Nanobody variants against an ACT domain-containing protein

The target was an ACT domain-containing protein from an Armatimonadota bacterium: MYNEVRVFVENKPGKLSRVVELLGNAHIDLLALDVADEGQYGVFKILTAEPDRARQVLADAGMTVAFNRVAVIEIEDKPGGLIGLANALERGGLNVTEAYGCILERGKRALFVIKGENLEAIESAASEAGLKSLESLE

The starting binder was a nanobody of 118 residues: QWQLVESGGGLVQAGGSLRLSCTASGFPDRPLLEGWYRQTAGNEREWVAFIFQNGIATYADSVKGRFTISRDNAKNTVYLQMNSLKPEDTAVYYCATLDPEQPGRFSWGQGTPVTVSS

Structure prediction before any mutation:
């Protein structure tokens, strides 16, 4: 399991720019960024190799920030690279509530980030499909 | 294990005031995002207010100018001051905060009923 950084913001312009500026000034690379509108507040979902530093930088700036536990599955960056994982999740009857991907090394390595009710079962299904679950990013 | 404990609900006449409290217990740190929802019979929970870690507060249009959310970090307590109450404010009021194990969802208190008589 891995820590995704979540930033919770009021629905007001300029919040994304501020987050990106803060992390950029701290030299923290964003591997992936997802923005969700929950109606009454916004959520920025940040995948980085330095989740502890990112959380601290954002918290020190007064941001509402938390870790969200996710499964991070390494897949091949090829057409069909997700098929084994998708089949394993279906066989397990596993409910996925959020998912996104990012390319780690073009044509070779990609990450697929998964949130669901049972992360241990999701990681076990990935392992049975021959896929690696990550607990640390370089 | 942490929990939310609500208080301050009751019966009040229209135009009156109530102050709701919600205390988070069982963890040492300040809350990340806290708020209030309310629910009338036969309806889904309706958002009322949020307060963010930096103290910024947001409100549903139906309560702006009448309700004030505030937080006492030393007590891990969030307040909802409800003024100029109307019969339409009658509901069960729920405290909500980010779930410490799954901050993609909220944890809820048991609810405190508020009745505003006409």
């Amino acid at each position: 399991m891995y820590n995704e950084v979540r930033v919770f913001v009021e629905n007001k312009p300029g919040k994304l720019s501020r987050v990106v500026e803060l992390l950029g000034n701290a030299h923290i690379d964003l591997l992936a960024l997802d923005v969700a509108d929950e109606g009454q507040y916004g959520v920025f979902k940040i995948l980085t190799a330095e989740p502890d530093r990112a959380r601290q930088v954002l918290a020190d700036a007064g941001m509402t920030v938390a870790f969200n536990r996710v499964a991070v599955i390494e897949i091949e960056d090829k057409p069909g690279g997700l098929i084994g994982l998708a089949n394993a999740l279906e066989r397990g009857g596993l409910n996925v509530t959020e998912a996104y991907g990012c390319i780690l090394e073009r044509g070779k390595r990609a990450l697929f980030v998964i949130k669901g009710e049972n992360l241990e079962a999701i990681e076990s299904a990935a392992s049975e499909a021959g896929l690696k679950s990550l607990e640390s990013l370089e | 294990q942490w929990q939310l404990v609500e208080s301050g609900g009751g019966l009040v006449q229209a135009g009156g005031s109530l102050r709701l409290s919600c205390t988070a217990s069982g963890f040492p740190d300040r809350p990340l995002l806290e708020g209030w929802y309310r629910q009338t019979a036969g309806n889904e929970r309706e958002w009322v207010a949020f307060i963010f870690q930096n103290g910024i507060a947001t409100y549903a249009d139906s309560v702006k100018g009448r309700f004030t959310i505030s937080r006492d970090n030393a007590k891990n307590t969030v307040y909802l001051q409800m003024n100029s109450l109307k019969p339409e404010d009658t509901a069960v009021y729920y405290c909500a905060t980010l779930d410490p194990e799954q901050p993609g969802r909220f944890s809820w208190g048991q609810g405190t009923p508020v009745t505003v008589s006409s």

The site combined strand residues of the target, including Phe8, Val9, Ala66 and Asn68, with its loop residues Glu10, Gln40, Tyr41 and Thr64. From the nanobody's CDR1, Leu32 lay against target Ala66 and Leu33 against target Tyr41. In CDR2, Phe50 met target Gln40 and Tyr41, Phe52 covered target Phe8 through Glu10, Gln53 engaged target Thr64, and Ile56 rested on target Glu10. CDR3 set Leu98 on target Phe8, Pro103 on target Ala66 and Asn68, and Phe106 on target Tyr41, while framework Trp47 reached target Gln40.

All structures and binding effects here were computed rather than measured, and they may be mistaken. Numbering runs sequentially along each chain, without an antibody scheme. Every swap was made in the nanobody, and each mutant was compared with its parent, the best design up to that point.

1. Swapping Leu33 to Gly and Gln53 to Trp was disfavored by the calculation. In the parent, Leu33 leaned on target Tyr41, and Gln53 lay against target Thr64, with a backbone hydrogen bond between them. Glycine removed a hydrophobic side chain, while tryptophan put a bulky ring in place of a flexible amide. Either could have been responsible, and the mutant could not be placed reliably on the target.

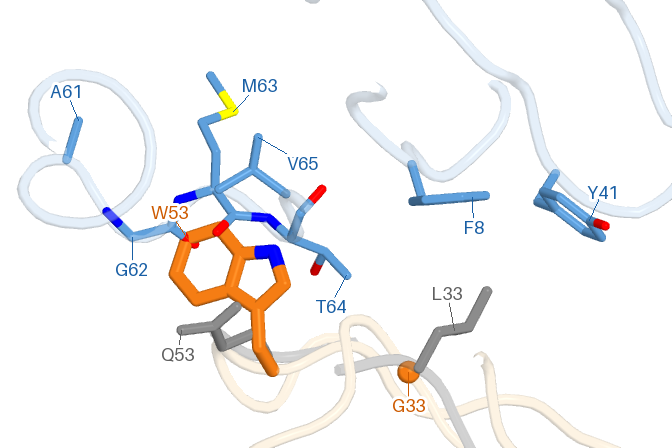
Gln53 to Trp and Leu33 to Gly laid onto the parent's pose, with old side chains gray, new ones orange, and target residues, including Phe8, Tyr41 and Thr64, blue. The close-ups each come from a single predicted structure, whose polar contacts are dashed; some don't hold up in repeat predictions, and the text doesn't count them.

2. With Leu98 to Ala, the modelled interaction got weaker. This CDR3 leucine had rested against the ring of target Phe8. The mutant's binding geometry was uncertain, but alanine's methyl group was probably too short to preserve that nonpolar contact.

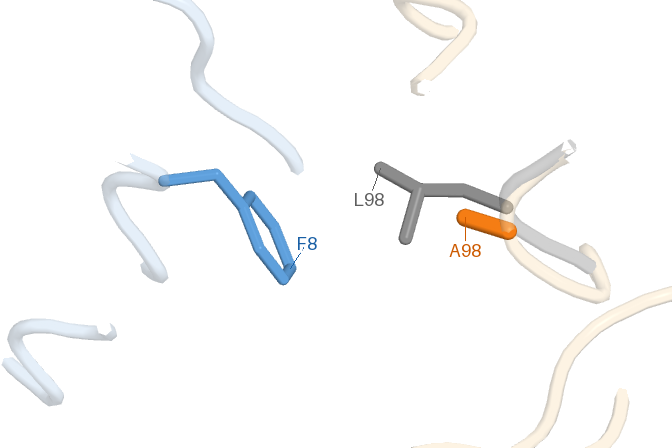
Leu98 to Ala on the parent's pose, beside target Phe8.

3. Thr58 to Phe together with Pro103 to Gly was expected to reduce affinity. Thr58 in CDR2 had only grazed target Glu10 and Gln40, whereas Pro103 sat against target Ala66 and Asn68. No dependable arrangement emerged for the mutant. A large ring may have suited that polar edge poorly, or glycine may have loosened CDR3, and the pair did not separate these possibilities.

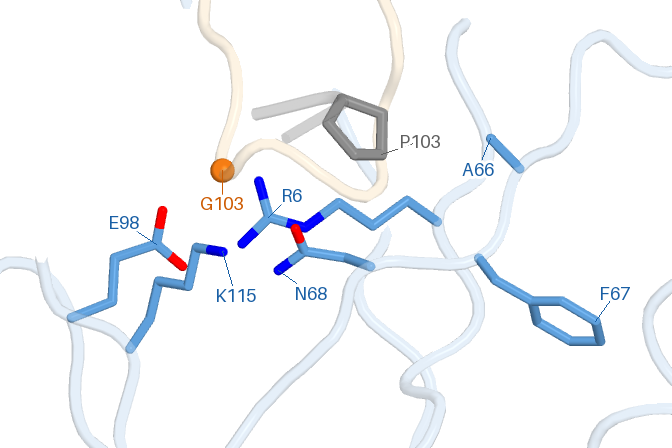
Pro103 to Gly on the parent's pose, near target Ala66, Phe67 and Asn68.

4. The calculation disfavored Phe52 to Arg combined with Gln53 to Met. Phe52 had spanned target Phe8, Val9 and Glu10, and Gln53 had adjoined target Thr64. Arginine might seem a partner for the glutamate, but its flexible, charged side chain probably replaced the ring poorly over the hydrophobic strand. The complex became uncertain, and the methionine's share in that was unknown.

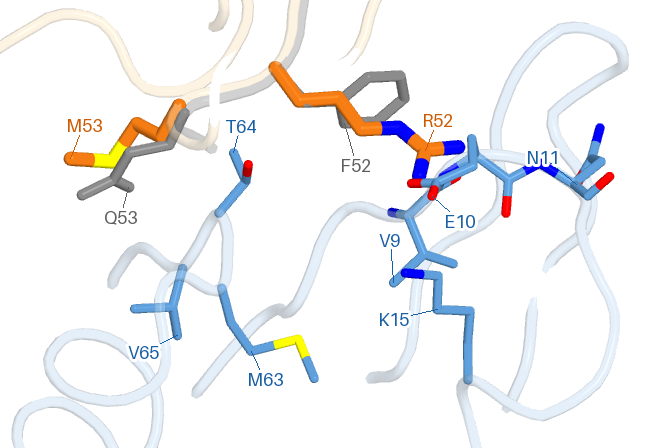
Phe52 to Arg and Gln53 to Met on the parent's pose, with target Val9, Glu10 and Thor64.

5. Leu33 to Pro weakened the modelled interaction. Leucine had reached target Tyr41, and the mutant had no well-defined placement. Proline is shorter and also restricts the backbone, so lost reach or a distorted CDR1 could explain the result. The starting design remained the parent.

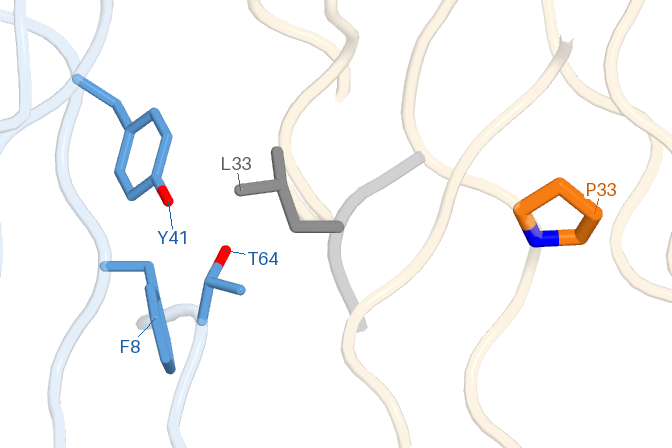
Leu33 to Pro on the parent's pose, with target Phe8, Tyr41 and Thr64.

6. Swapping Ile56 to Thr and Arg105 to Val was favored by the calculation. Ile56 had pressed against target Glu10, which threonine only brushed, and position 105 in CDR3 made no lasting target contact as either residue. A smaller, polar neighbor may have suited the glutamate, or valine may have influenced the loop's shape, but the contacts did not explain the gain. Both swaps were carried forward.

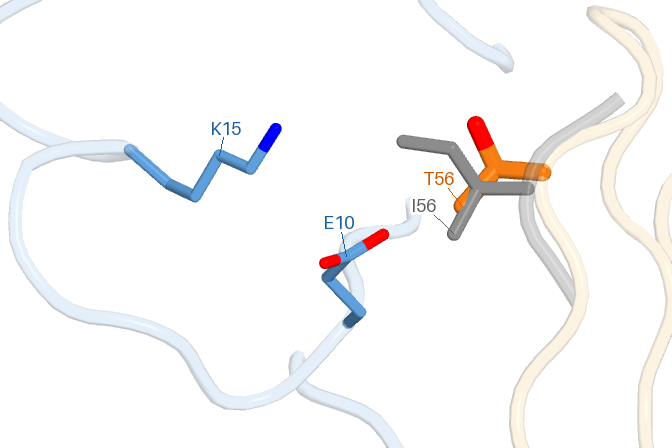
Ile56 to Thr, with target Glu10 and Lys15.

7. With Phe52 to Arg and Gly104 to Met, the modelled interaction got much weaker. The ring covering target Phe8, Val9 and Glu10 was again removed, and again no reliable complex resulted. Gly104 had no consistent target contact, although its flexibility might have mattered to CDR3. The arginine, shared with mutant 4, was the likelier cause, but it was never tested alone.

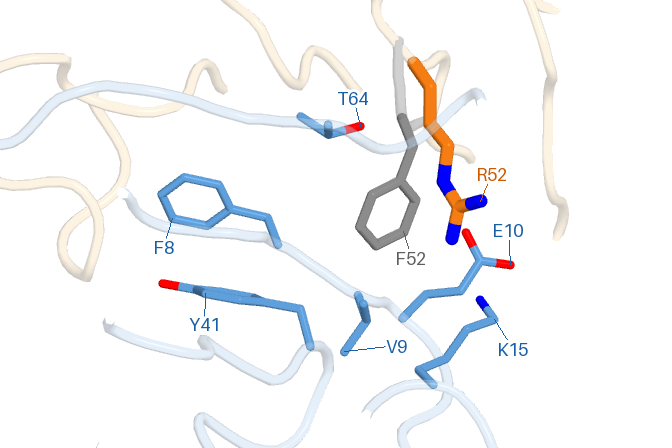
Phe52 to Arg, with target Phe8, Val9, Glu10 and Tyr41.

8. Pro103 to Gly with Phe106 to Tyr was strongly disfavored by the calculation. In this parent, Pro103 lay on target Phe8 and formed a backbone hydrogen bond with target Arg6, while Phe106 met target Tyr41. Glycine would free the backbone, and tyrosine added a hydroxyl that would need room and a polar partner. The mutant's own contacts could not be established.

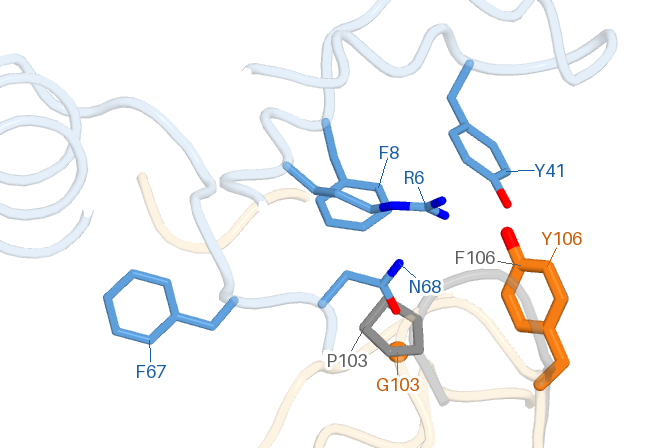
Pro103 to Gly and Phe106 to Tyr on the parent's pose, with target Arg6, Phe8 and Tyr41.

9. Leu32 to Ile plus Phe52 to His was expected to reduce affinity sharply. Leu32 had contacted target Ala66, and isoleucine moved the side chain's branch closer to the backbone. Histidine offered a smaller, more polar ring where Phe52 had covered target Phe8 through Glu10. Either swap may have spoiled the fit, and the mutant's position on the target was unresolved.

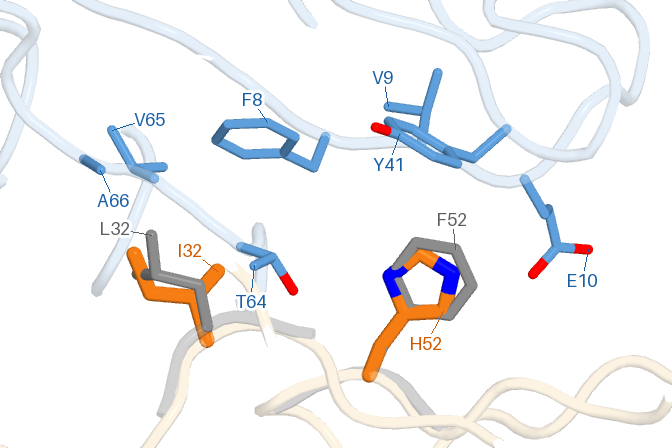
Phe52 to His and Leu32 to Ile on the parent's pose, with target Phe8, Val9, Glu10 and Ala66.

10. Phe52 to Leu on its own made the modelled interaction much weaker. The parent's contacts with target Phe8, Val9 and Glu10 gave way to an uncertain binding mode. Because leucine is also nonpolar, this single swap suggested that hydrophobicity was not enough, and that the surface called for the reach and flat face of the phenyl ring.

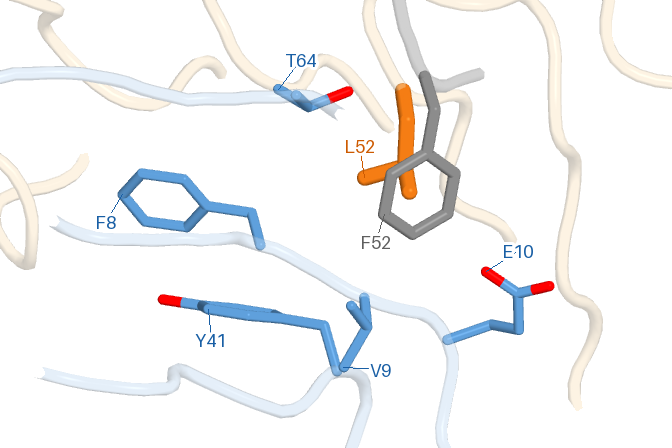
Phe52 to Leu, with target Phe8, Val9, Glu10 and Tyr41.

11. The calculation strongly disfavored Gln53 to Asn paired with Thr58 to Leu. Gln53 had nestled against target Thr64, while Thr58 skimmed target Glu10. The hydrogen bond to Thr64 involved backbone, but a shorter side chain could still have disturbed the packing around it. Leucine also brought nonpolar bulk near a charge. Without a trustworthy structure, neither explanation could be singled out.

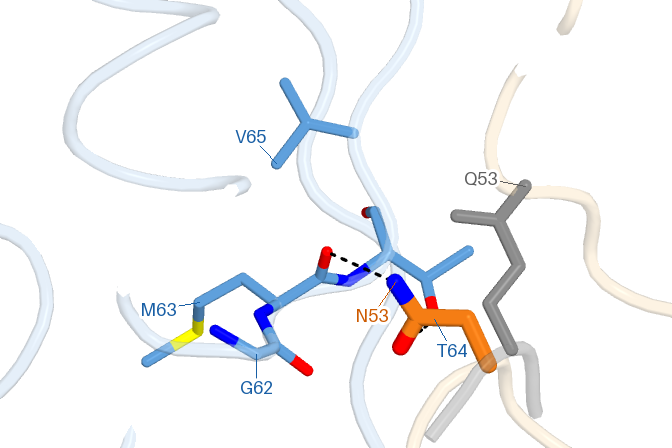
Gln53 to Asn, with target Gly62, Met63, Thr64 and Val65.

12. Swapping Pro103 to Trp and Phe106 to Tyr was expected to reduce affinity greatly. Pro103 had engaged target Arg6 and Phe8, and Phe106 target Tyr41, but the mutant found no convincing placement. Tryptophan may have been too large for the space that proline occupied. The tyrosine was also present in mutant 8, however, and could have contributed to both losses.

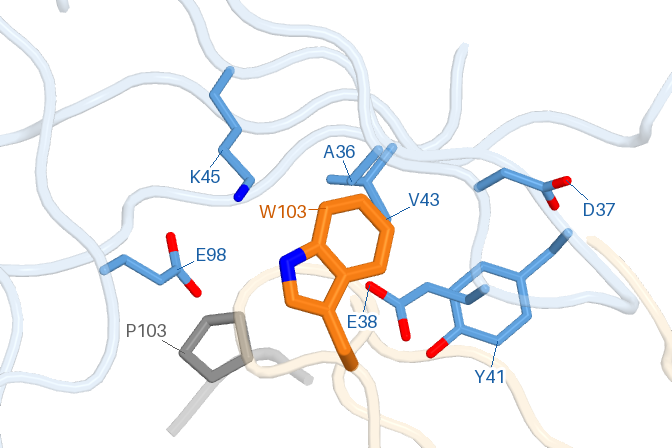
Pro103 to Trp on the parent's pose, with target Asp37, Glu38, Tyr41 and Val43.

13. After Leu32 to Gln and Phe106 to Ile, the modelled interaction was far weaker. A polar amide replaced the leucine beside target Ala66, and a branched aliphatic group replaced the ring beside target Tyr41. Both swaps plausibly eroded nonpolar packing, though the complex was too uncertain to show how.

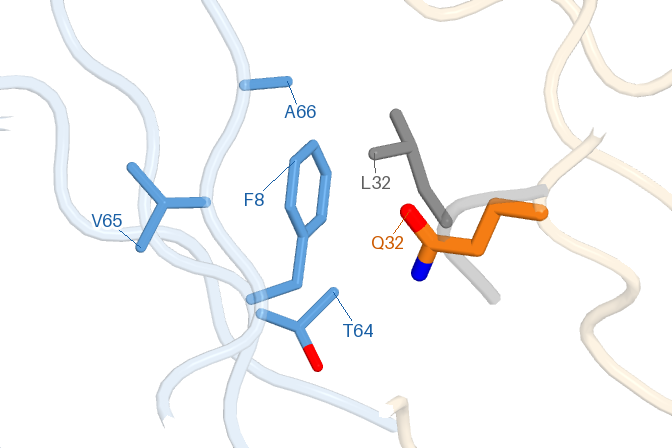
Leu32 to Gln on the parent's pose, with target Phe8, Thr64, Val65 and Ala66.

14. Pro103 to Gly alone was disfavored by the calculation. Proline's ring had touched target Phe8, and its rigidity probably helped align the backbone hydrogen bond to target Arg6. The mutant's placement was unclear. Its loss was smaller than that of mutant 8, made from the same parent, implying that Phe106 to Tyr had added a cost there.

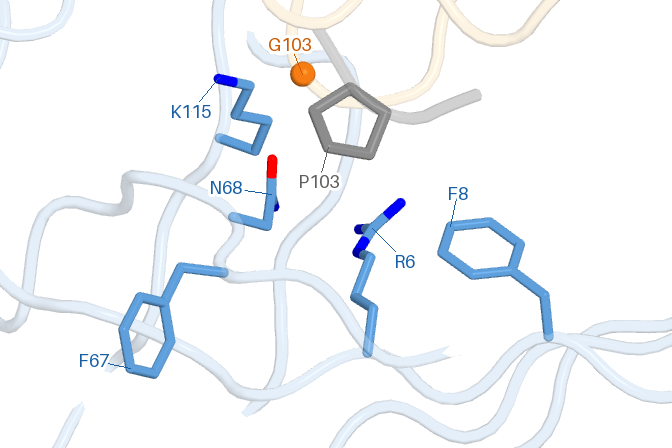
Pro103 to Gly on the parent's pose, with target Arg6, Phe8, Phe67 and Asn68.

15. With Gly104 to Thr, the modelled interaction got stronger. Glycine had made no persistent contact, whereas threonine lightly touched target Arg6, Asn68, Glu98 and Lys115. Elsewhere, binder Leu32 gained contact with target Thr64, and binder Thr56 settled against target Glu10. A small hydroxyl-bearing side chain plausibly suited this polar patch and may also have steadied CDR3. This mutant became the parent.

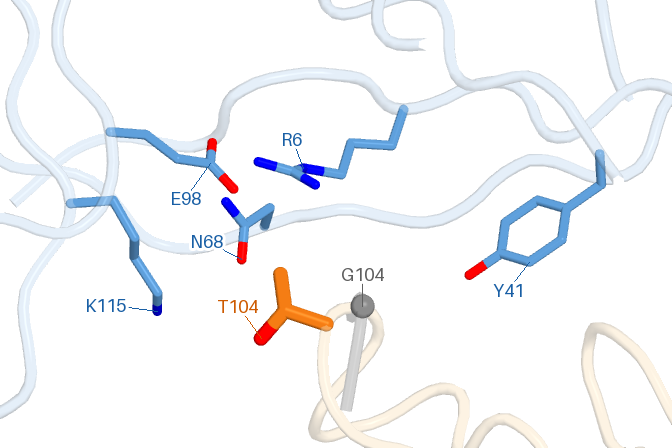
Gly104 to Thr, with target Arg6, Asn68, Glu98 and Lys115.

16. Pro100 to Leu was expected to reduce affinity substantially. This CDR3 proline had made only glancing contact with target Ala66 and Phe67, yet the mutant could not be positioned with confidence. Such light contacts hardly explained so large an effect. More likely, proline held the loop in a shape that presented its neighbors to the target.

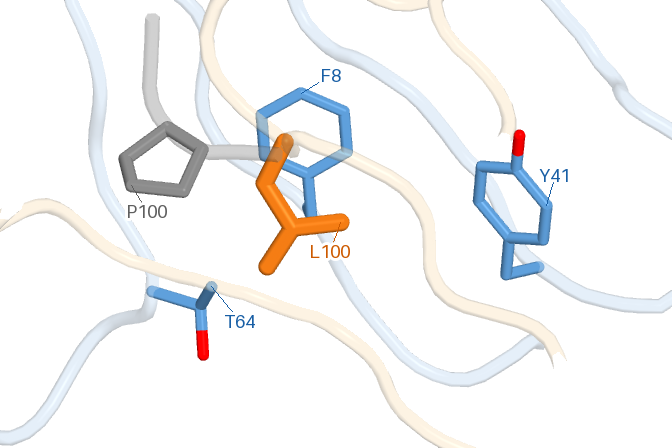
Pro100 to Leu on the parent's pose, with target Phe8, Tyr41 and Thr64.

17. Phe50 to Tyr with Gln102 to Asn was strongly favored by the calculation. Tyr50 kept the contacts with target Gln40 and Tyr41, and Asn102 in CDR3 brushed target Asn68 and Lys115, where glutamine had made no regular contact. Target Phe8 also exchanged partners, losing binder Leu32 and gaining binder Leu33. The added hydroxyl may have suited the polar groups of the target loop, or the shorter amide may have seated CDR3 better. Neither swap was isolated, and both were carried forward.

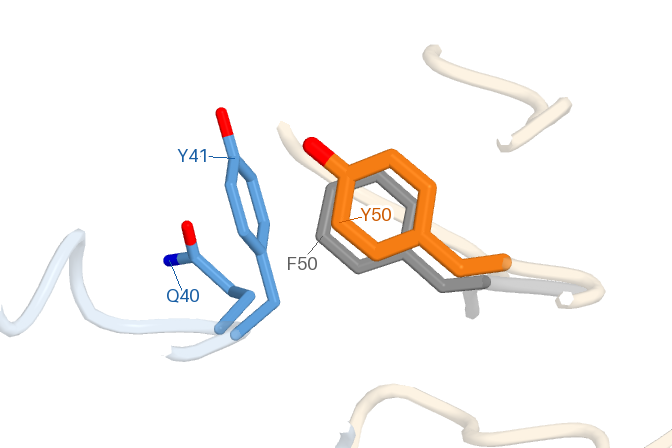
Phe50 to Tyr, with target Gln40 and Tyr41.

18. Phe52 to Leu, made in this new parent, left the modelled interaction much weaker. Phenylalanine had reached target Phe8, Val9, Glu10 and Tyr41, while leucine retained only Phe8 and Val9. Binder Leu33 also lost its contact with target Phe8. In line with mutant 10, the ring appeared to bridge the target's strand and adjoining loops in a way that leucine could not. The parent was kept.

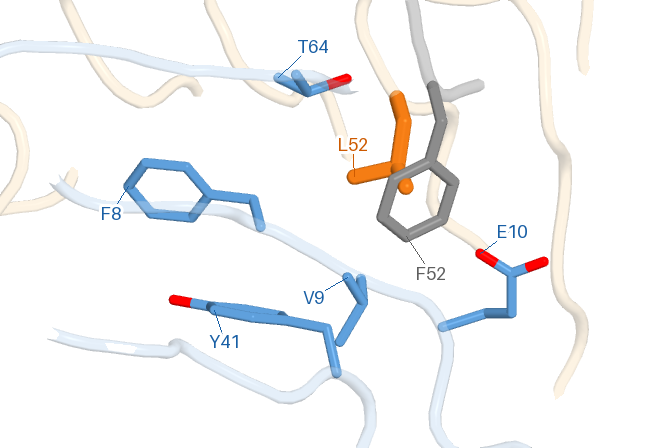
Phe52 to Leu, with target Phe8, Val9, Glu10, Tyr41 and Thor64.

The best design overall was mutant 17, whose modelled interaction was much stronger than that of the starting nanobody and whose interface was predicted with confidence. It carried Phe50 to Tyr, Ile56 to Thr, Gln102 to Asn, Gly104 to Thr and Arg105 to Val.

Its sequence was: QWQLVESGGGLVQAGGSLRLSCTASGFPDRPLLEGWYRQTAGNEREWVAYIFQNGTATYADSVKGRFTISRDNAKNTVYLQMNSLKPEDTAVYYCATLDPENPTVFSWGQGTPVTVSS

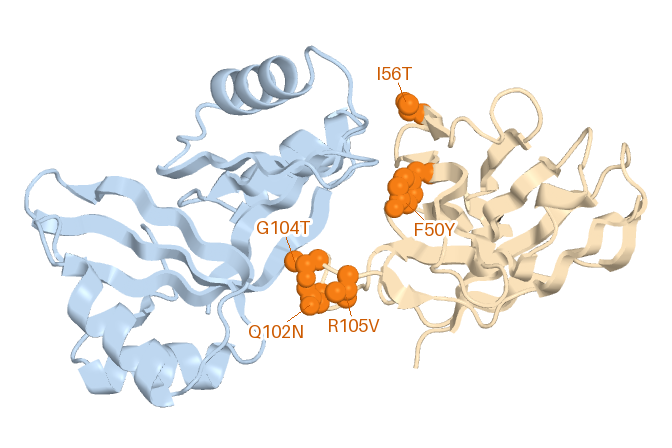
The whole final complex, with the target pale blue, the nanobody pale orange, and the side chains that differ from the start as orange spheres.

The predictions favored a binder that surrounded target Phe8 and Tyr41 with closely fitting hydrophobic and aromatic side chains. The clearest preference was for phenylalanine at binder position 52, where leucine was strongly disfavored in two parents and mutants containing arginine or histidine also fell behind. Single swaps likewise supported the binder's Leu33 and Leu98 against those target rings, and Pro100 and Pro103 in CDR3, probably in part for loop shape. The case for keeping Leu32 on target Ala66, Gln53 on target Thor64 and Phe106 on target Tyr41 rested on paired swaps and was less direct. Framework Trp47 contacted target Gln40 but was never varied.

Around that core, the predictions favored modest, uncharged polar side chains. Binder Thr104, facing target Lys115, was the only gain traced to a single swap. Tyr50 with Asn102, and Thr56 with Val105, were supported as pairs. The swaps to avoid, on this computed evidence, were those that shortened the central leucines, replaced the rings of Phe52 or Phe106 even with close relatives, or removed either CDR3 proline, however lightly it touched the target.